# Designing an antibody Fv against a RidA family protein

The target is a RidA family protein from Alphaproteobacteria. Its site consists mostly of loops, bordered by a charged helical surface.

Target: MVKHVISGPGMEGLPLSEAVRAGDFIFISGMVGFGPDGRIVEGGVAAETDRIMADAADLLKRAGASLADIVKVSICLTDANDFAAFNEAYARYFRKDPPARVSLVADLTIDARVEMDFVAYTGK

Starting Fv: VH: EVQLVQSGAEVKKPGESLKISCKGSGYSNDEHYTGWVRQMPGKGLEWMGMILLNLDYQYYSEKFKVQVTISADKSISTAYLQWSSLKASDTAMYYCARSKNESSVELDYWGQGTLVTVSS VL: DIVMTQTPLSLSVTPGQPASISCRSSQSEVNYLFRFQTHWYLQKPGQSPQLLIYEATKRASGVPDRFSGSGSGTDFTLKISRVEAEDVGVYYCMQNFKYYATFGQGTKVEIK

Computed backbone of the complex, before any changes:
Amino acid sequence: MVKHVISGPGMEGLPLSEAVRAGDFIFISGMVGFGPDGRIVEGGVAAETDRIMADAADLLKRAGASLADIVKVSICLTDANDFAAFNEAYARYFRKDPPARVSLVADLTIDARVEMDFVAYTGK
Amino acid sequence: EVQLVQSGAEVKKPGESLKISCKGSGYSNDEHYTGWVRQMPGKGLEWMGMILLNLDYQYYSEKFKVQVTISADKSISTAYLQWSSLKASDTAMYYCARSKNESSVELDYWGQGTLVTVSS
Amino acid sequence: DIVMTQTPLSLSVTPGQPASISCRSSQSEVNYLFRFQTHWYLQKPGQSPQLLIYEATKRASGVPDRFSGSGSGTDFTLKISRVEAEDVGVYYCMQNFKYYATFGQGTKVEIK
Repeated sequence: MVKHVISGPGMEGLPLSEAVRAGDFIFISGMVGFGPDGRIVEGGVAAETDRIMADAADLLKRAGASLADIVKVSICLTDANDFAAFNEAYARYFRKDPPARVSLVADLTIDARVEMDFVAYTGK
Repeated sequence: EVQLVQSGAEVKKPGESLKISCKGSGYSNDEHYTGWVRQMPGKGLEWMGMILLNLDYQYYSEKFKVQVTISADKSISTAYLQWSSLKASDTAMYYCARSKNESSVELDYWGQGTLVTVSS
Repeated sequence: DIVMTQTPLSLSVTPGQPASISCRSSQSEVNYLFRFQTHWYLQKPGQSPQLLIYEATKRASGVPDRFSGSGSGTDFTLKISRVEAEDVGVYYCMQNFKYYATFGQGTKVEIK
């Protein structure tokens, strides 16, 4: 089994990949809600979640997959009071057969309200 | 041989719609983004956005994301830039160009440009 | 979008002399998820733009070695070691963050 790196612009020389495919699995690095100017989008945790989900959907599409193939999501929130708003935004993307999930409260290395990573499964 | 060939010059009136095209050849559509760049008369280059022809996802500059639509027909290796209602301020040269690969945005091959003139 | 500021906006150079063009970004690299990348283009009179330098320092295919790029953080420089007549035109920096890009205003280079 050979892993295949999926990398985006500006990642050369950094100790991470945007995603890694290993067999039928795609492992996606933690994402935060960066807008086009390199700043975290305004609008709170819901807007950040929408940005992350848009980026994840795009990456999965480039990899021949979709959000429906996500089987695991890990979420870090910086403020427990954001959970309800986060969860409302999140639920819009996973209405059927939602993936396994873990949610934690932790500080992030980037000044953001939420970070998410994903595992997708494309096998039969 | 890598080529991007754009549709011909257009003369339009304010309020009309327009769709211009950029046909790529000599490379795989799924390995390069196609970007659009505006140059108003006597002005500099403005990055408008880009599309990977086999994806249904575009990246737009904030300035242009509500002003134009970028689309593609991957079966004929063609990207499109379109306006629903042109303004005189849309008068410009429009270039298409391709990225070096699917994980880069620098534009290594350019079309010849399409001059769009919008006058009352 | 990123804001890129070029200086000077216009440059008049004696043939054979060096030239230097600067580009400053409104954003600096503040984390290691994605680097901001800076590229340089030349648009000769009446022509489509052409890529000169990508990723700050790498020359595009066919670009003479008198062109070099440098810089880090918010400040980037294009140097021409000896300006030749065919180097006239407008030089643009472009910076991207992920899949989003912005051009600088351009620097017009003329021979005096």

All structures and binding changes here are predicted, not measured. HC and LC mark the antibody's heavy and light chains, each numbered sequentially; unprefixed residues are the target's. Each design alters the incumbent, the best so far, and its swaps carry forward only if it takes over.

## Design 1

What does HC Y59K + HC S103W + LC K98P do?

Prediction: A much weaker binder is expected. No reliable pose emerges. Removing HC Y59's hydrogen bond to D58 and LC K98's salt bridge to D55 may release the target helix.

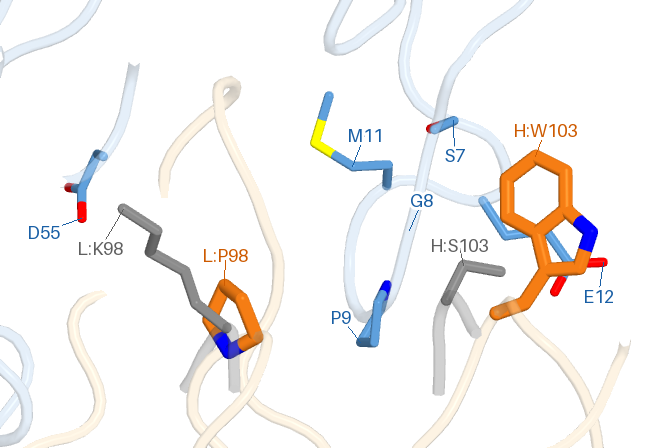
HC S103W and LC K98P near G8 and D55, with old side chains gray, new ones orange and target residues blue. Dashes in these pictures mark polar contacts in a single prediction; the discussion ignores those that don't recur across predictions.

## Design 2

How does HC L55Y + LC R35K + LC Q37Y fare?

Prediction: It is expected to be a weaker binder. Both new CDR-L1 residues hydrogen-bond to E12's backbone, but LC Q37's bond to G10's backbone disappears, perhaps a poor trade.

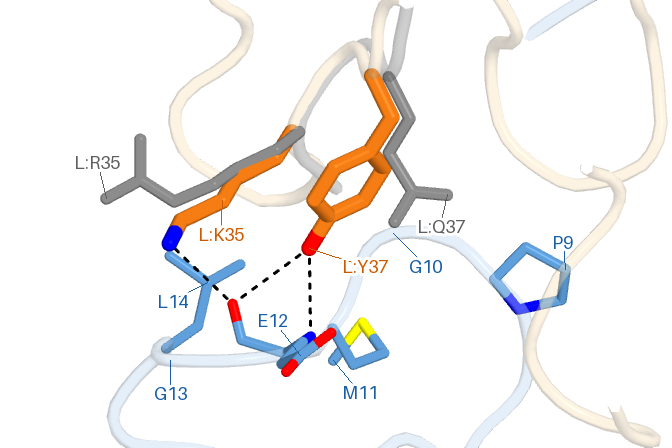
LC R35K and LC Q37Y beside G10 and E12.

## Design 3

What about LC L33Y + LC R35K + LC Q37Y?

Prediction: Expect a weaker binder. LC Y33 adds packing and hydrogen bonds to T109 and E115. The two swaps shared with design 2 may outweigh those gains.

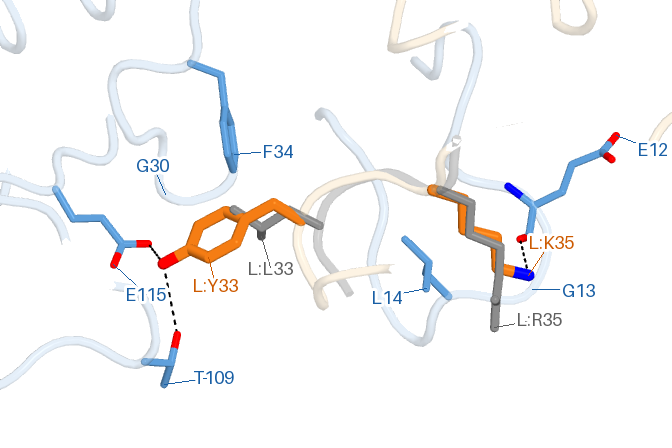
LC L33Y and LC R35K near E12, T109 and E115.

## Design 4

What follows from HC L55D + HC Y57H + LC N96G + LC K98E?

Prediction: This is expected to be a much weaker binder. Its placement is uncertain, but reversing the CDR-L3 lysine's charge plausibly turns attraction to D55 into repulsion.

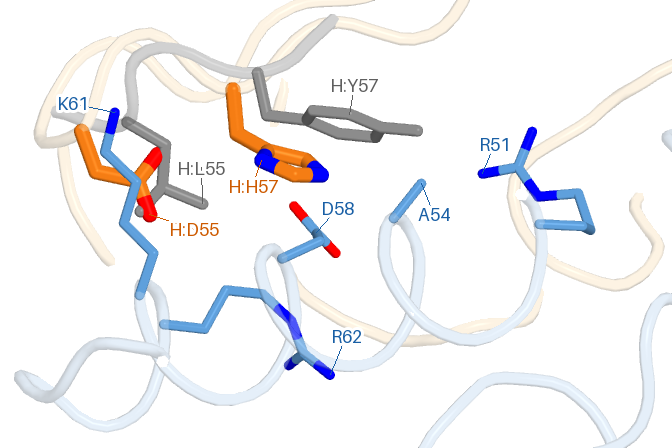
HC Y57H and HC L55D near D58 and R62, laid onto the incumbent's pose.

## Design 5

How does LC Q37G + LC F97Y + LC K98P compare?

Prediction: Expect a much weaker binder, with no dependable pose. The side chains that bonded to G10 and D55 are gone, and proline may distort CDR-L3.

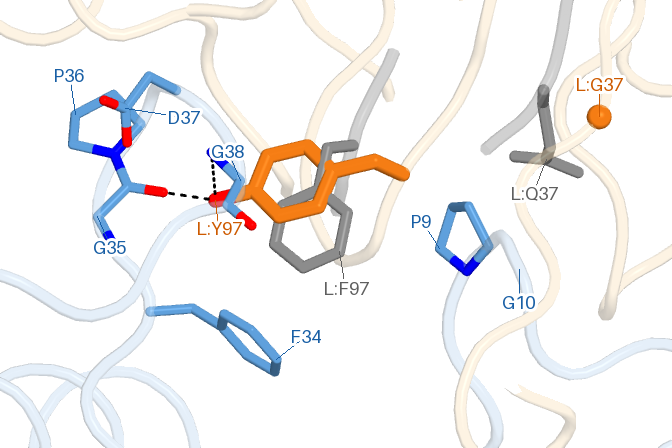
LC F97Y and LC Q37G near G10, F34 and G38.

## Design 6

What does HC S103N + LC L33Y + LC F34Y do?

Prediction: It is expected to be a stronger binder and becomes the incumbent. Where leucine packed against I110, LC Y33 also reaches V32, target F34 and E115, hydrogen-bonding to the last. LC Y34 keeps M11 and bonds to E18, while HC N103 in CDR-H3 adds S7. Tyrosine's ring and hydroxyl seem suited to this mixed nonpolar and acidic surface, though no swap is isolated.

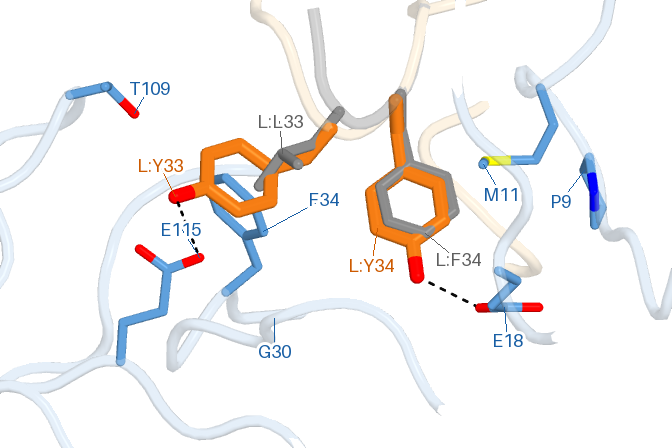
LC L33Y and LC F34Y near M11, E18 and E115.

## Design 7

What about HC Q58T + LC Y33L + LC Q37Y + LC K58N?

Prediction: A much weaker binder is expected. LC L33 only grazes the patch tyrosine filled, losing the E115 bond. LC Q37's bond to G10 and LC K58's salt bridge to E12 also go, so blame cannot be apportioned.

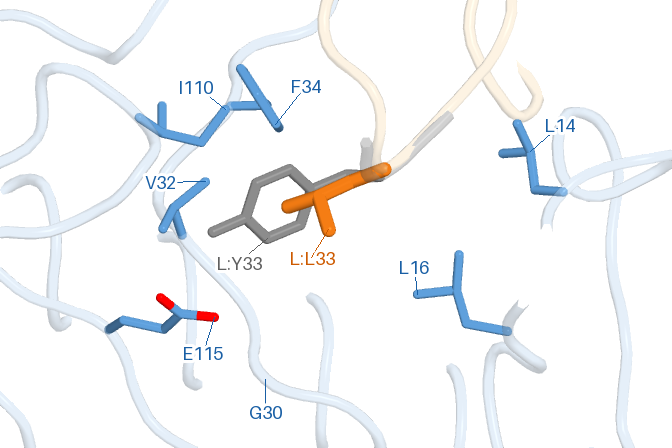
LC Y33L near V32, I110 and E115.

## Design 8

How does HC N103T + LC R35H + LC K98F fare?

Prediction: Expect a weaker binder. LC F98 rests against P9 and E18 but cannot pair with D55's charge, and LC Y34 loses E18. New packing apparently fails to replace these polar contacts.

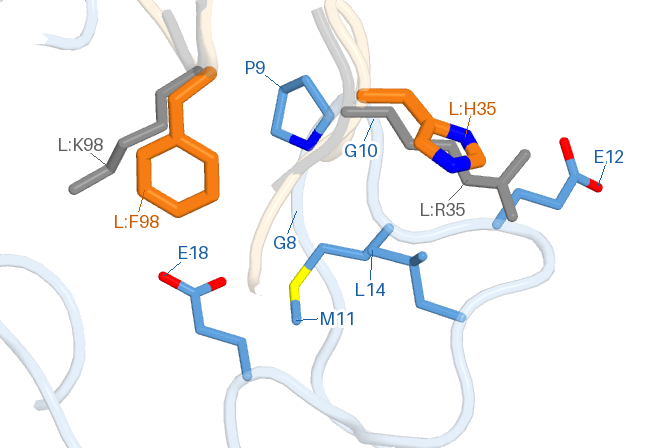
LC R35H and LC K98F near P9, G10 and E18.

## Design 9

What follows from HC Y33L + HC Y59R + LC R35W + LC Y99R?

Prediction: It is expected to be a much weaker binder. HC R59 gains a salt bridge to D58 but sits near R51, while LC R99 lies against R62, both suggesting repulsion. Bulky LC W35 loses the backbone bond to G10.

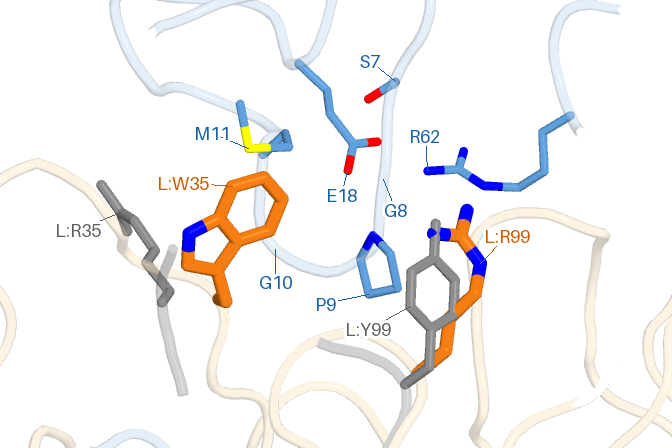
LC Y99R and LC R35W near G10, M11 and R62.

## Design 10

How does LC Y32G + LC R35L + LC T38V compare?

Prediction: A weaker binder is expected. LC L35 retains G10 and L14 but drops arginine's bond to G13's backbone, and packing against G38 and R39 lapses elsewhere. LC Y32 hardly met the target, so glycine may act by loosening CDR-L1.

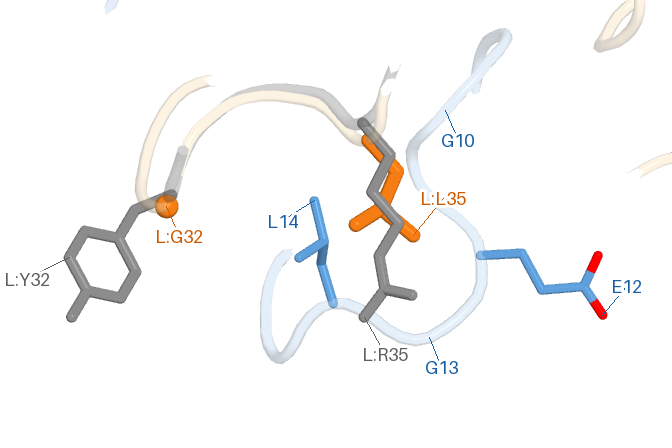
LC R35L and LC Y32G near G10 and L14.

## Design 11

What does HC L55Y + HC S104T + LC Y33R + LC R35K do?

Prediction: Expect a comparable binder, so the incumbent stays. LC R33 gives up packing against V32 and target F34 but forms a salt bridge with E115 and hydrogen bonds to T109 and G30's backbone. Gains and losses may cancel.

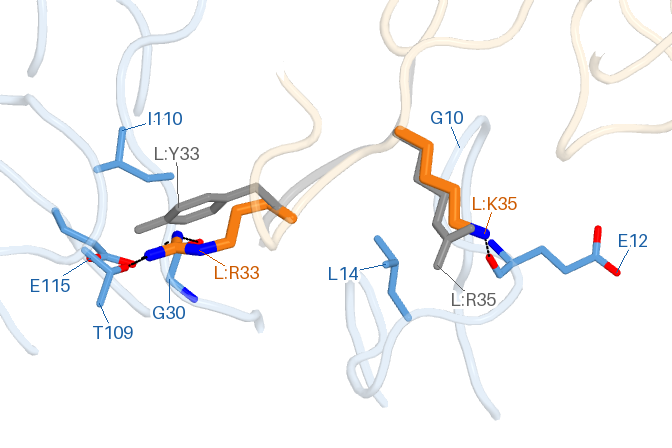
LC Y33R and LC R35K near E12, T109 and E115.

## Design 12

What about HC V105L + LC Q27W + LC R35V + LC Q37T?

Prediction: This is expected to be a weaker binder. HC L105 and LC W27 add contact with P9 and G38, but LC T37, probably too short, no longer holds G10.

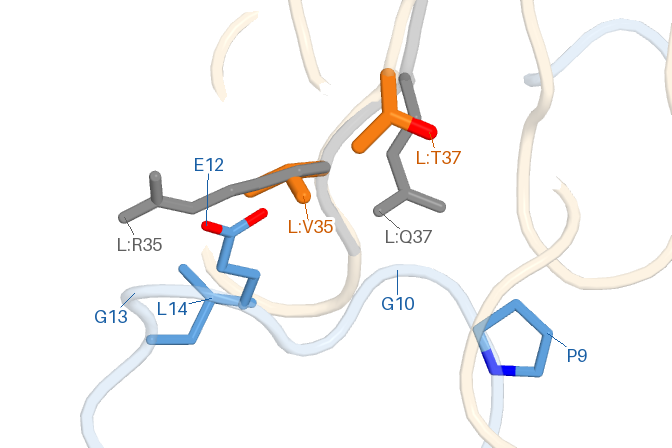
LC R35V and LC Q37T beside G10 and L14.

## Design 13

How does LC R35H + LC F36Y + LC K98I fare?

Prediction: Expect a much weaker binder. LC H35 preserves the G10 backbone bond, but LC Y36 merely brushes G38, where phenylalanine packed. Uncharged LC I98 forfeits the D55 salt bridge, a likely contributor.

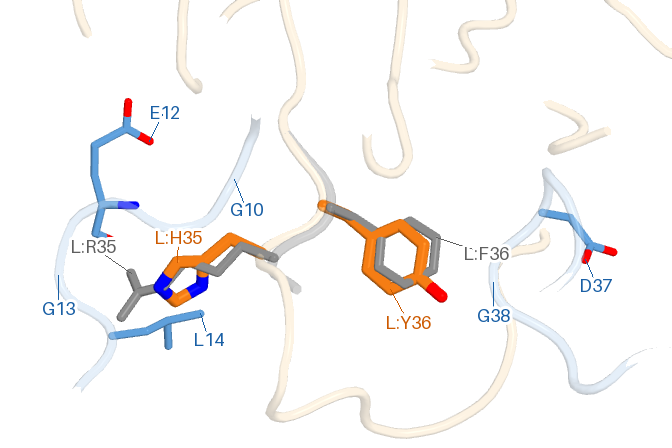
LC R35H and LC F36Y near G10 and G38.

## Design 14

What follows from HC S104W + LC R35Q + LC F36Y + LC Y99F?

Prediction: A much weaker binder is expected. HC W104 presses against G10 and E12, and HC N103 leaves S7 and G8, suggesting that the added bulk displaces CDR-H3. Lacking a hydroxyl, LC F99 loses the hydrogen bond to R62, at unknown cost.

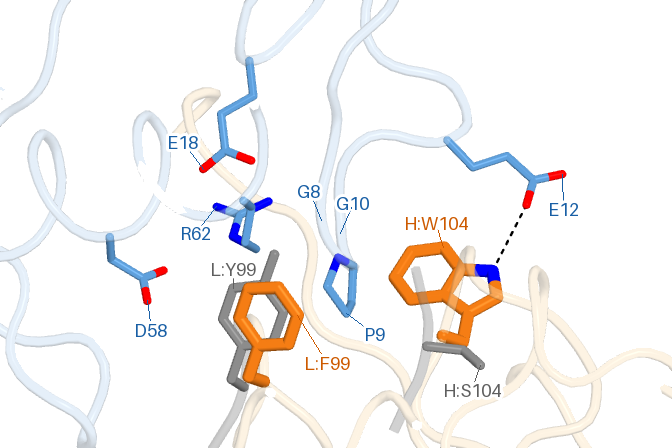
LC Y99F and HC S104W near G10, E12 and R62.

## Design 15

How does HC Y57L + LC R35K + LC K58N compare?

Prediction: Expect a stronger binder, which becomes the incumbent. In CDR-H2, HC L57 keeps D58 and trades K61 for R62. LC K35 bonds to the backbone of E12 instead of G13, while LC N58 in CDR-L2 gives up the E12 salt bridge. These contacts do not clearly explain the gain.

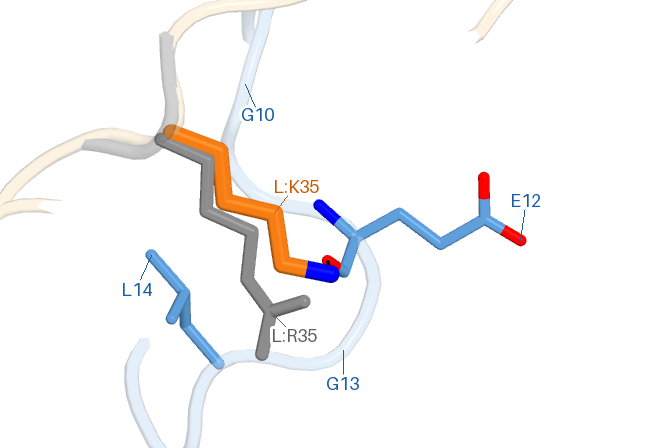
LC R35K beside E12 and G13.

## Design 16

What does HC D30T + HC L55Y + LC K35L + LC Y99W do?

Prediction: It is expected to be a stronger binder and takes over. LC W99 still covers P9 and R62 without tyrosine's hydrogen bond, and LC L35 keeps G10 and L14 while releasing E12. HC T30 makes no steady contact. HC Y55 stays against R62, while HC L52, HC L57 and HC Y59 gain contacts with R62, K61 and D58. A closer fit along the helix may be responsible.

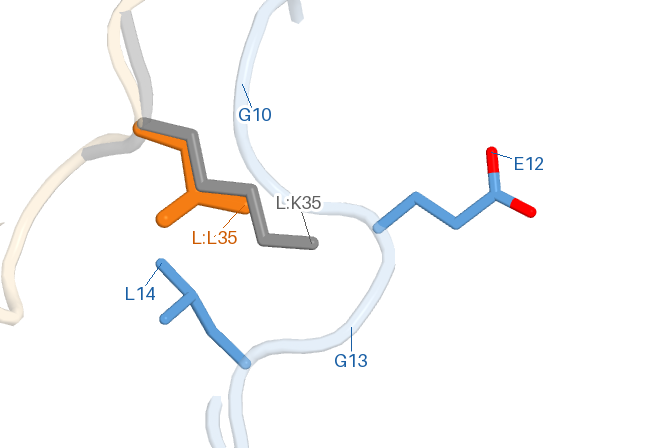
LC K35L beside G10 and L14.

## What the target wants

Design 16 is the best overall and is expected to be a much stronger binder than the start. It accumulates the swaps of designs 6, 15 and 16.

Final Fv: VH: EVQLVQSGAEVKKPGESLKISCKGSGYSNTEHYTGWVRQMPGKGLEWMGMILLNYDLQYYSEKFKVQVTISADKSISTAYLQWSSLKASDTAMYYCARSKNENSVELDYWGQGTLVTVSS VL: DIVMTQTPLSLSVTPGQPASISCRSSQSEVNYYYLFQTHWYLQKPGQSPQLLIYEATNRASGVPDRFSGSGSGTDFTLKISRVEAEDVGVYYCMQNFKWYATFGQGTKVEIK

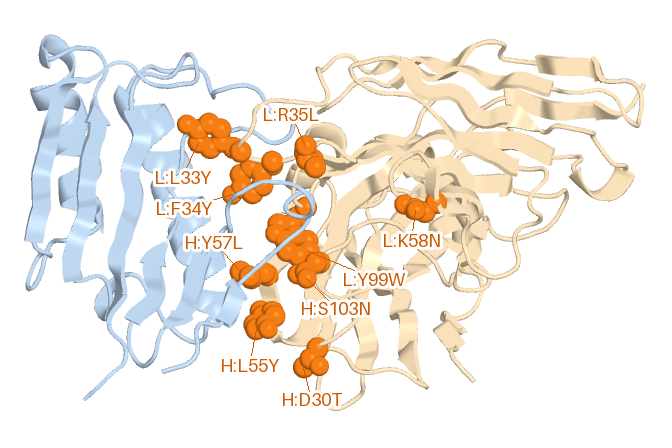
The final complex, with the target pale blue, the binder pale orange and side chains differing from the start as orange spheres.

Because swaps come in groups, single-position preferences are inferences. The predictions favor keeping LC K98 opposite D55 and LC Q37 bonded to G10: every design replacing either fares worse. They also favor tyrosines at LC 33 and LC 34, combining nonpolar packing with hydrogen bonds to E115 and E18, although arginine seems tolerable at LC 33.

LC 35 holds G10 through its backbone, and both lysine and leucine appear there in improved designs. Along the helix, the predictions favor uncharged packing from HC Y55, HC L57 and LC W99, with HC Y59 bonding to D58.

They disfavor designs that put positive charge beside R51 or R62, tryptophan at LC 35 or HC 104, or glycine at LC 32.